# An antibody Fv against the strands and loops of HybG

The binder covers a patch of the hydrogenase-2 operon protein HybG where a stretch of β-strand runs beside a loop, with a helix at one edge. Leucine and isoleucine side chains give this surface some hydrophobic character, while lysines and glutamates supply charges of both signs.

Target sequence: MCLAVPGKVIEINDTKASIEVGNVKREVYVQLVPEVKLGDYVLVHAGCAIEIVDEEEALKTLEILKEFAEDEIC

The binder is an antibody Fv, made of a heavy variable domain (VH) and a light variable domain (VL).

Starting design: VH: QVQLQESGPGLVKPSQTLSLTCSFSGFSLSTIGVAVGWIRQPSGKGLEWLAHIDYKDEKSYNPSLKSRLTISKDTSKNQVSLKITSVTAADTAVYFCAHLNYQAQNFDYWGQGTLVTVSS VL: DIQMTQSTSSLSASVGDRVTITCRASQSIDKALNWYQQKPGKAVKLLIYYASYLGSGVPSRFSGSGSGTDYTLTISSLQQEDFATYFCQQTRSTPWTFGQGTKLEIK

Structure prediction before any mutation:
């Protein structure tokens, strides 16, 4: 089972963005969320941002995900 | 080149409606991530954000003025309009329109501004 | 509403000086902070966005830093053309609000 993980968008370059999950940066594709902006939280699955989520909801999700092993998180 | 130009009446009487038009070139409001906003500056004072409208026709208004503001766009004419109802002397200001880079959340290109004076 | 405070309303400096202009938010804005330059008779110019990214065409002597509630704009070596008023702006939440401005006067 693979859980979608919220990441904070810190840089956007065309169809790609850098997100921060905890202290780790990842590059993701953002074509599915073309309205994304700096500072947004996005859910990531299979290297793509699939949804822009509210910051409060993202922080709740990140708190819940602390209870799962790293290999259960996408 | 991105350019924006404000036009307005110059002088408006109290209680009337102030109508402003922003004409722009070098970008289109049909483009994803594009918006246009209005900011004003009363004489000798700071800048006040009023409203913006994006490519999806989604509108944001300053809550303190929301009941008196209407923003609209005409994408085919490259124009954005702002109306302010029931004006008073407090609405005397230089009015700017500006291109909003939605992804970066900043106003990266501004018009020169147009002065509107509310006076009897 | 998030209030933005620029505690210095005007500031004098000489060409070549390092100048720092500060901006404080009434609550954390998580780097959602822009800096603008306004000169009489000219269009307002974006300098810095997201606290530290340099706007297009902006000279590298301009830089921004800060986090939470406290932010700064730095001009590393002041030039004659830097005479202007500088505004910070937060975009964390609507209404988007500006500082009252800091007028930079060159001696």
């Amino acid at each position: 089972m693979c859980l979608a993980v919220p990441g904070k968008v810190i840089e956007i370059n065309d169809t790609k963005a850098s997100i921060e999950v905890g202290n780790v940066k990842r590059e993701v594709y953002v074509q599915l969320v073309p309205e994304v902006k700096l500072g947004d939280y996005v859910l990531v699955h299979a290297g793509c941002a699939i949804e822009i989520v509210d910051e409060e909801e993202a922080l709740k999700t990140l708190e819940i995900l602390k209870e799962f092993a790293e290999d259960e998180i996408c | 080149q991105v350019q924006l130009q404000e036009s307005g009446p110059g002088l408006v009487k109290p209680s009337q409606t102030l109508s402003l038009t922003c004409s722009f070139s070098g970008f289109s409001l049909s483009t994803i991530g594009v918006a246009v906003g209005w900011i004003r500056q009363p004489s000798g004072k700071g800048l006040e954000w009023l409203a913006h409208i994006d490519y999806k026709d989604e509108k944001s208004y300053n809550p303190s003025l929301k009941s008196r503001l209407t923003i609209s766009k005409d994408t085919s004419k490259n124009q954005v309009s702002l109306k302010i109802t029931s004006v008073t002397a407090a609405d005397t200001a230089v009015y700017f329109c500006a291109h909003l880079n939605y992804q970066a959340q900043n106003f990266d290109y501004w018009g020169q501004g147009t002065l509107v004076t509310v006076s009897s | 509403d998030i209030q933005m405070t620029q505690s210095t309303s005007s500031l004098s400096a000489s060409v070549g000086d390092r100048v720092t202009i500060t901006c404080r938010a009434s609550q954390s804005i998580d780097k959602a902070l822009n800096w603008y330059q306004q000169k009489p008779g000219k269009a307002v110019k974006l300098l810095i966005y997201y606290a530290s990214y340099l706007g297009s065409g902006v000279p590298s002597r301009f830089s921004g830093s800060g986090s939470g509630t406290d932010y700064t704009l730095t001009i590393s070596s002041l030039q004659q053309e830097d005479f202007a008023t500088y505004f910070c702006q937060q975009t964390r939440s609507t209404p988007w609000t500006f500082g009252q401005g800091t007028k930079l006067e060159i001696k």

All structures here are models, so read every effect on binding as a prediction and not a measurement. Binder residues are marked VH or VL, and numbering runs sequentially along each chain instead of following an antibody scheme. Each mutant is compared with the parent sequence, meaning the best design up to that point.

## Around HybG Glu55 and the Glu35–Leu38 loop

What does VL Arg92→Leu do in CDR-L3? This mutant is predicted to bind far worse. The arginine forms a salt bridge with Glu55 on the HybG helix, and with leucine the model cannot place the binder reliably. Leucine has no charge to offer a carboxylate, so the lost pairing is a likely cause. The parent sequence is kept.

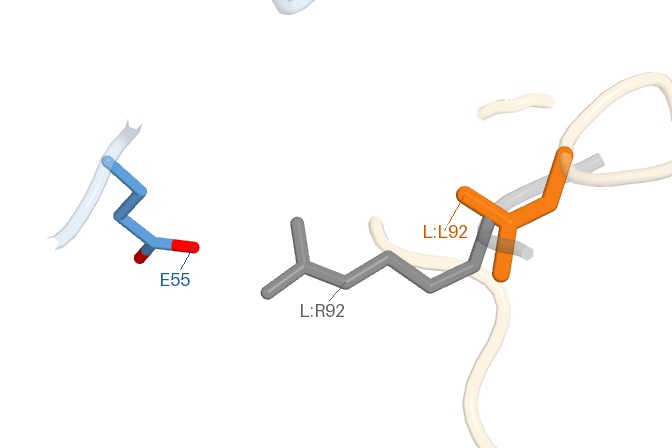
VL Arg92→Leu beside HybG Glu55, with the old side chain in gray, the new one in orange and the target in blue. Only one of the repeated predictions is pictured each time, with dashes for its possible hydrogen bonds; the text counts only contacts that most of the models share.

How do VH Tyr102→Arg, VH Gln105→Ile and VL Tyr50→Asn fare together? The combination is computed to be strongly unfavorable and is dropped. In the parent sequence, VH Tyr102 lies against HybG Glu35 and Lys37, VH Gln105 against Lys37, and VL Tyr50 against Leu38. The mutant has no dependable bound structure, and because CDR-H3 and CDR-L2 change at once, no single mutation can be blamed.

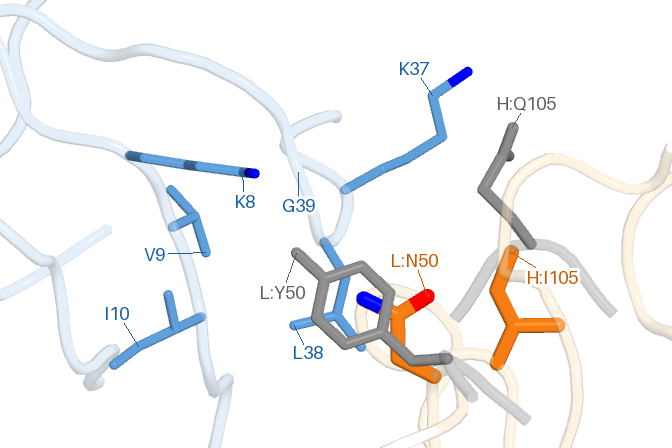
VL Tyr50→Asn and VH Gln105→Ile, with HybG Lys8 to Ile10 and Lys37 to Gly39.

What happens with VH Tyr102→Thr alone? The mutant is predicted to bind better and becomes the parent sequence. Where the tyrosine rests against HybG Glu35 and Lys37, the threonine only grazes Lys37. Reduced contact does not itself explain a gain. Possibly a small polar side chain suits this charged stretch, or the shape of CDR-H3, better than a bulky ring does.

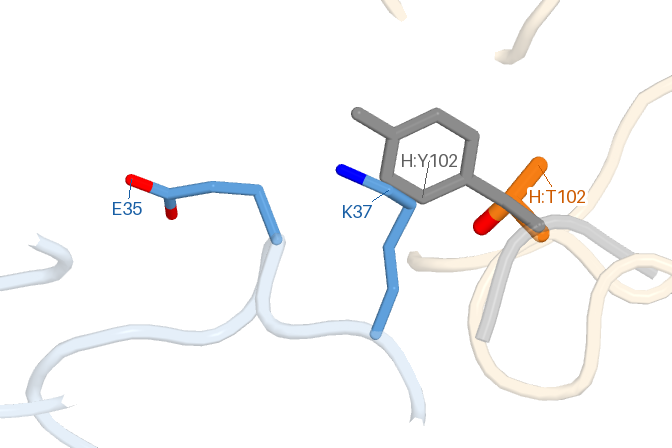
VH Tyr102→Thr next to HybG Glu35 and Lys37.

What is the effect of VL Tyr49→Asn, in the framework just before CDR-L2? By the model, this mutant is much less likely to bind, so the tyrosine stays. Its ring lies against HybG Leu38, whereas the asparagine version finds no convincing position on the target. A short polar amide is probably a poor substitute for an aromatic face next to a leucine. Framework residues can belong to an interface just as loop residues do.

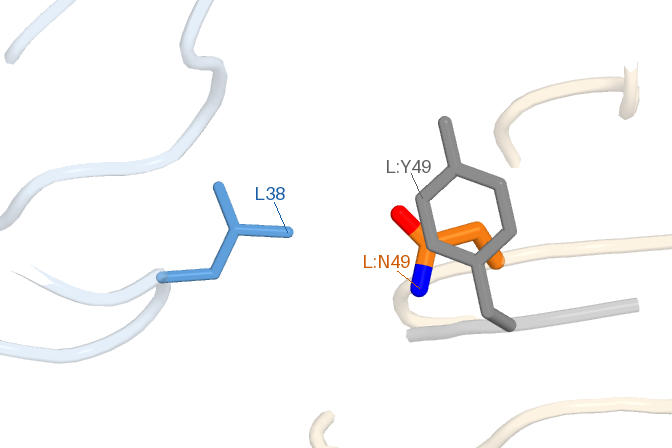
VL Tyr49→Asn next to HybG Leu38.

And if VH Thr102→Ser is combined with VL Tyr49→His and VL Tyr50→Leu? Binding is predicted to be far weaker, and the parent sequence stands. Before the change, VH Thr102 grazes HybG Lys37, both VL tyrosines meet Leu38, and VL Tyr50 also reaches Gly39. Afterward the binder's placement is too uncertain to read contacts from. Replacing both tyrosines around HybG Leu38 is a plausible cause, although this mutant does not separate the three mutations.

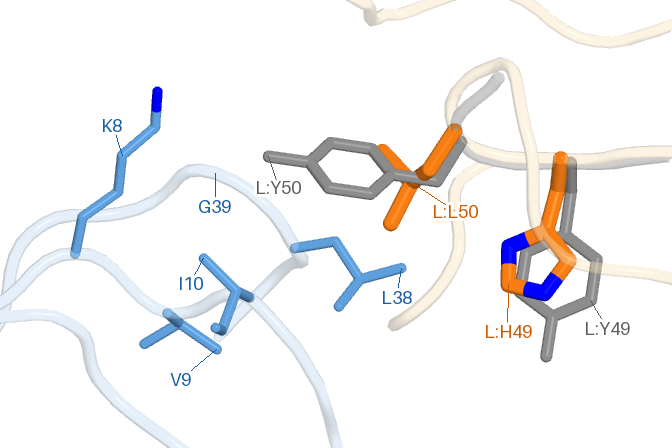
VL Tyr50→Leu and VL Tyr49→His laid onto the parent's pose, with HybG Lys8 to Ile10, Leu38 and Gly39.

## The VL face and the HybG strand

How does VL Tyr53→Leu affect CDR-L2's fit to the target? It is computed to be favorable, and the leucine is carried forward. The tyrosine makes a hydrogen bond to the backbone of HybG Ile10. Leucine gives up that bond and settles against HybG Glu11, while nearby VL Tyr50 gains contact with Ile10. The smaller residue may let the loop sit more snugly along the strand, which would repay the loss of a hydrogen bond that water can also supply.

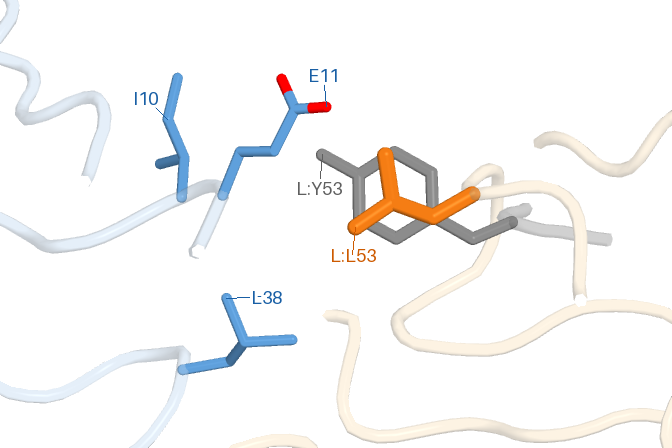
VL Tyr53→Leu among HybG Ile10, Glu11 and Leu38.

What about a neutral polar residue in CDR-L3, with VL Arg92→Asn? This mutant is predicted to bind more weakly and is set aside. The salt bridge to HybG Glu55 disappears, and asparagine makes no lasting contact with the target. VL Asp30 also ceases to sit near the like charge of Glu55, but any relief seems too small to compensate. Together with the leucine mutant, this suggests that the position benefits from a long, positively charged side chain.

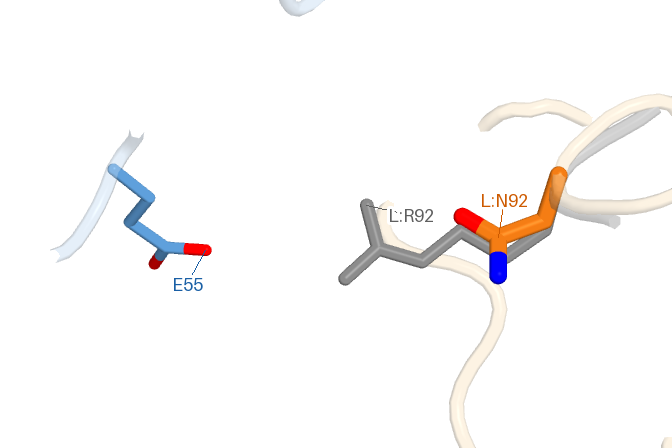
VL Arg92→Asn with HybG Glu55.

What comes of making VH Tyr55→Asp, VL Tyr49→His and VL Leu53→Ile at once? The model makes this mutant much less likely to bind, and none of the three is kept. In the parent sequence, VH Tyr55 in CDR-H2 has no persistent target contact, VL Tyr49 meets HybG Leu38, and VL Leu53 meets Glu11. No trustworthy complex emerges for the mutant. The result agrees with the earlier sensitivity of VL Tyr49, but either of the other mutations could contribute.

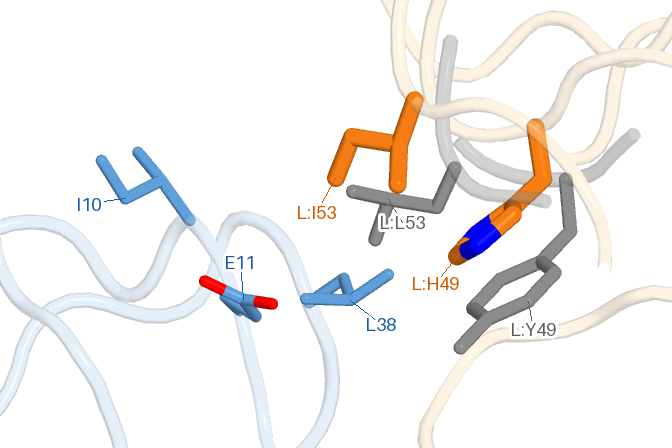
VL Leu53→Ile and VL Tyr49→His, with HybG Ile10, Glu11 and Leu38.

How does the design respond to VL Asp30→Tyr in CDR-L1? It is predicted to bind far worse, so the aspartate remains. That residue has mixed surroundings, forming a salt bridge with HybG Lys8 while lying close to the negative Glu55. With tyrosine, the model cannot settle on a bound arrangement. Removing the charge should end both the attraction and the repulsion, so the attraction may matter more, though the ring's bulk could also interfere.

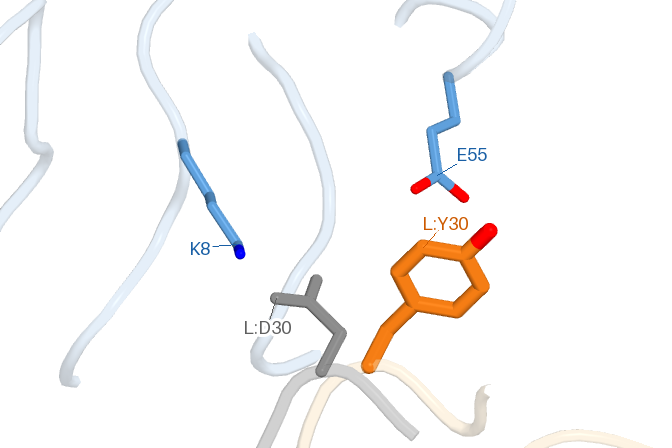
VL Asp30→Tyr with HybG Lys8 and Glu55.

What does VL Tyr50→Ser do on its own? The mutation is computed to be highly unfavorable and is not retained. In the current parent sequence, this tyrosine spans HybG Ile10, Leu38 and Gly39, touching both strand and loop. The serine mutant cannot be positioned with any assurance. Serine keeps a hydroxyl but lacks the ring, which points to the broad aromatic surface as the useful feature.

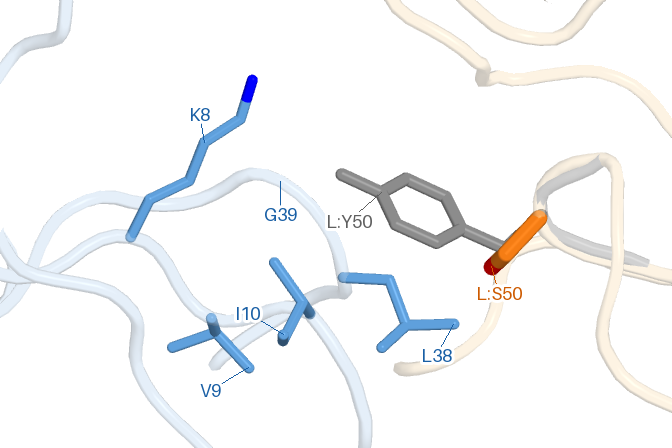
VL Tyr50→Ser laid onto the parent's pose, with HybG Lys8 to Ile10, Leu38 and Gly39.

Does VL Leu53→Met change the picture? Yes, the mutant is predicted to bind worse, and leucine stays. Both side chains lie against HybG Glu11, so the contacts do not explain the difference. Methionine is longer and more flexible, and may pay more to be held in place.

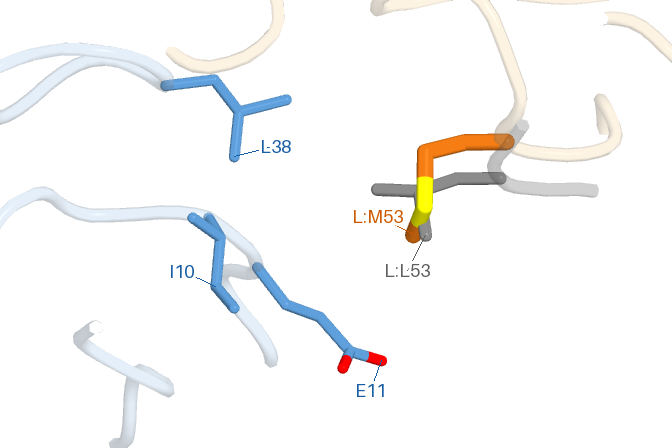
VL Leu53→Met among HybG Ile10, Glu11 and Leu38.

And a shorter side chain at the same site, VL Leu53→Ala? By the model, this mutant is less likely to bind, leaving the parent sequence unchanged. Leucine reaches HybG Glu11, whereas alanine maintains no contact with the target. Even a glutamate offers nonpolar surface along its methylene groups, and a lone methyl is probably too short to use it.

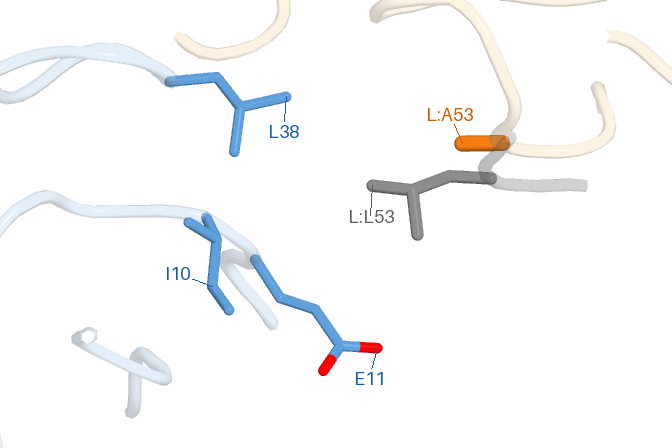
VL Leu53→Ala among HybG Ile10, Glu11 and Leu38.

What follows from exchanging aromatic for aliphatic, with VL Tyr50→Ile? Much weaker binding is predicted, and the tyrosine is kept. Its contacts with HybG Ile10, Leu38 and Gly39 give way to a complex too uncertain to interpret. Since serine and isoleucine both fare badly, neither a hydroxyl nor hydrophobicity alone appears sufficient. The reach and flat shape of tyrosine probably matter.

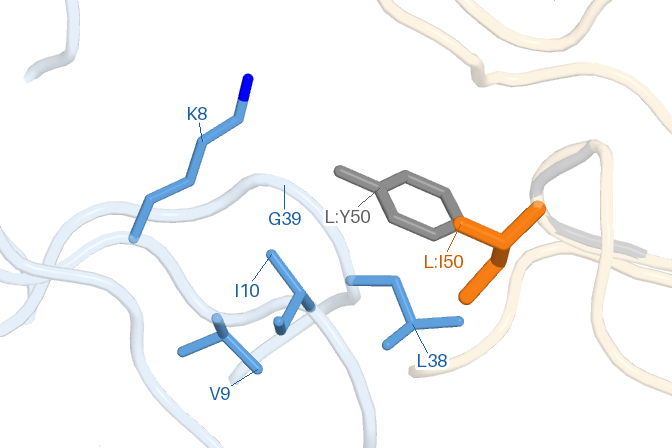
VL Tyr50→Ile laid onto the parent's pose, with HybG Lys8 to Ile10, Leu38 and Gly39.

How does VL Asp30→Ser compare with the parent sequence? It is predicted to bind far worse and is discarded. The salt bridge with HybG Lys8 dwindles to a glancing touch, and the like-charge pairing with Glu55 goes too. Serine is small, so bulk cannot readily account for this result. What it shares with tyrosine is the absence of a negative charge, which strengthens the case for the salt bridge.

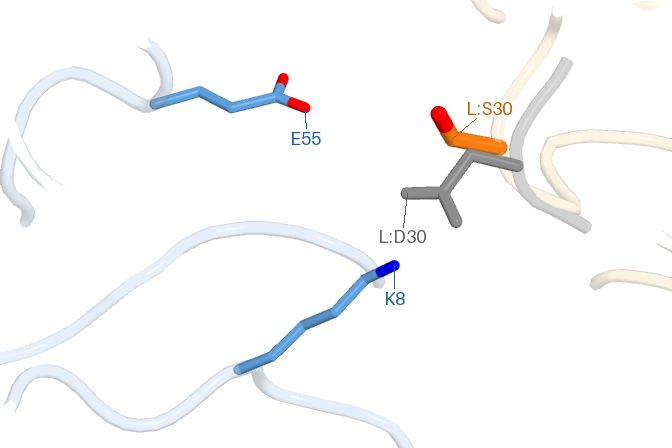
VL Asp30→Ser with HybG Lys8 and Glu55.

## VH and VL around HybG Pro34 and Leu38

What do VH Ile32→Thr, VH Gln103→Arg and VH Ala104→Lys do as a set? The mutant is predicted to bind more tightly, and all three enter the parent sequence. In CDR-H1, threonine brushes HybG Pro34 just as isoleucine does. In CDR-H3, VH Arg103 preserves the glutamine's contact with HybG Ile12 and its backbone-to-backbone hydrogen bond with Leu38, but trades a hydrogen bond to the backbone of Pro34 for one to the backbone of Asp14.

VH Lys104 lies against HybG Leu38, which alanine only skims, and the unchanged VH Lys56 gains a salt bridge with HybG Glu35. Long basic side chains offer nonpolar stems as well as polar tips, and that may help here. The credit, however, belongs to the set as a whole.

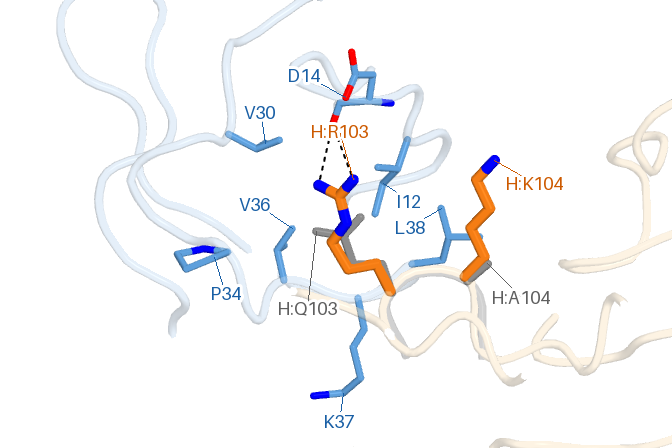
VH Gln103→Arg and VH Ala104→Lys, with HybG residues including Ile12, Asp14, Pro34 and Leu38.

Where do VH Thr32→Ala, VL Tyr49→Ile and VL Tyr50→Trp lead? Together they are computed to be very unfavorable and are not adopted. VH Ala32 loses the light touch on HybG Pro34, and VL Ile49 only skims Leu38, where tyrosine makes fuller contact. VL Trp50 still meets HybG Leu38 and Gly39 but no longer Ile10, so a larger ring need not cover more of the site. Contact thins at every mutated position, and their shares of the loss cannot be told apart.

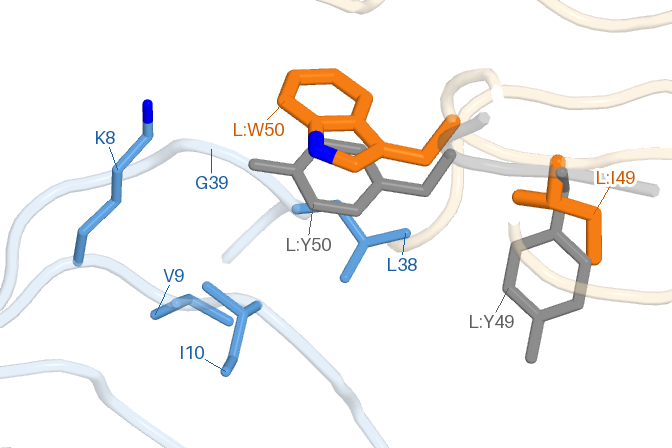
VL Tyr50→Trp and VL Tyr49→Ile, with HybG Lys8 to Ile10, Leu38 and Gly39.

How does VL Leu53→Met behave now that the VH loops have changed? It is again predicted to bind more weakly, so leucine remains. Either residue touches HybG Glu11, and once more the contacts offer no explanation. The preference for leucine nevertheless holds in two different parent sequences.

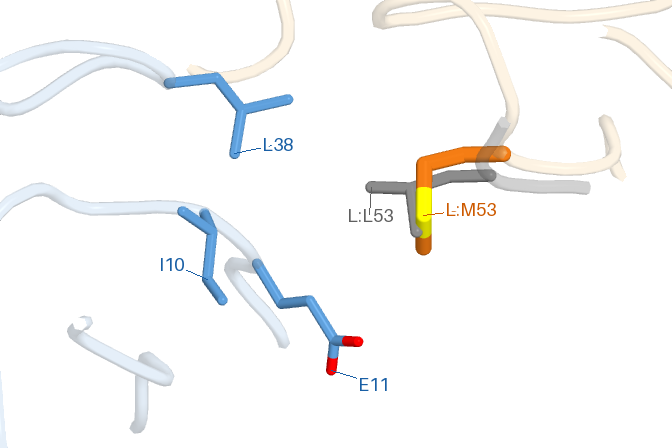
VL Leu53→Met with HybG Ile10, Glu11 and Leu38.

What is the result of VH Thr32→Trp with VL Tyr49→Arg and VL Arg92→Tyr? This mutant is far less likely to bind, by the model, and the parent sequence is retained. The original residues respectively brush HybG Pro34, lie against Leu38 and form a salt bridge with Glu55. Their replacements yield no reliable placement. Both VL positions are sensitive when mutated alone, which could account for the loss, so the effect of VH Trp32 remains unknown.

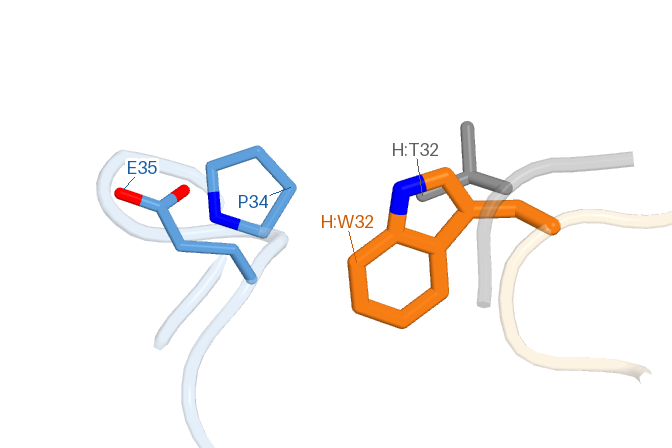
VH Thr32→Trp near HybG Pro34 and Glu35.

## The whole interface

The best design overall carries VH Ile32→Thr, VH Tyr102→Thr, VH Gln103→Arg, VH Ala104→Lys and VL Tyr53→Leu. It is predicted to bind far better than the starting design, with moderate confidence in the modeled interface.

Final design: VH: QVQLQESGPGLVKPSQTLSLTCSFSGFSLSTTGVAVGWIRQPSGKGLEWLAHIDYKDEKSYNPSLKSRLTISKDTSKNQVSLKITSVTAADTAVYFCAHLNTRKQNFDYWGQGTLVTVSS VL: DIQMTQSTSSLSASVGDRVTITCRASQSIDKALNWYQQKPGKAVKLLIYYASLLGSGVPSRFSGSGSGTDYTLTISSLQQEDFATYFCQQTRSTPWTFGQGTKLEIK

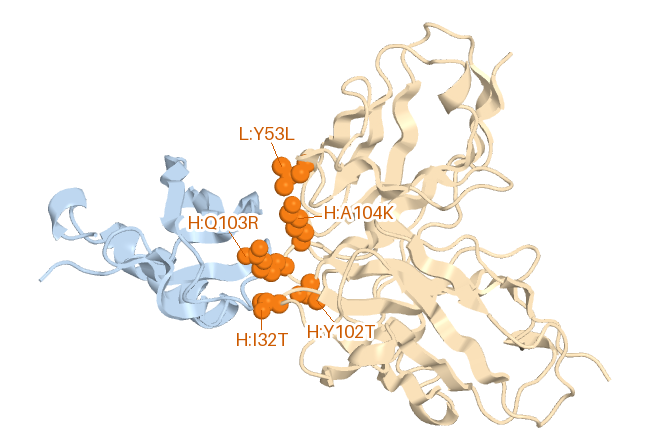
The whole final complex, with HybG in pale blue, the binder in pale orange and the side chains that differ from the start as orange spheres.

The predictions favor a binder that surrounds HybG Leu38 and pairs with the charges around it. At the center, they favor VL Tyr49 against Leu38 and VL Tyr50 across Ile10, Leu38 and Gly39. Beside HybG Glu11, VL Leu53 is preferred to tyrosine, methionine or alanine. At the edge, the favored partners are the negative VL Asp30 for HybG Lys8 and the positive VL Arg92 for HybG Glu55.

On the VH side, the predictions favor the small Thr102 over tyrosine, and Thr32, Arg103 and Lys104 as a group. In that arrangement, CDR-H3 touches HybG Ile12, Lys37 and Leu38 and hydrogen-bonds to the target's backbone, while VH Lys56 pairs with HybG Glu35.

The changes to avoid, by the model, are neutralizing VL Asp30 or VL Arg92 and replacing VL Tyr49 or VL Tyr50 with smaller, nonaromatic side chains. Aromatic bulk is favored where it covers HybG Leu38, while more compact residues are preferred at VH position 102 and VL position 53.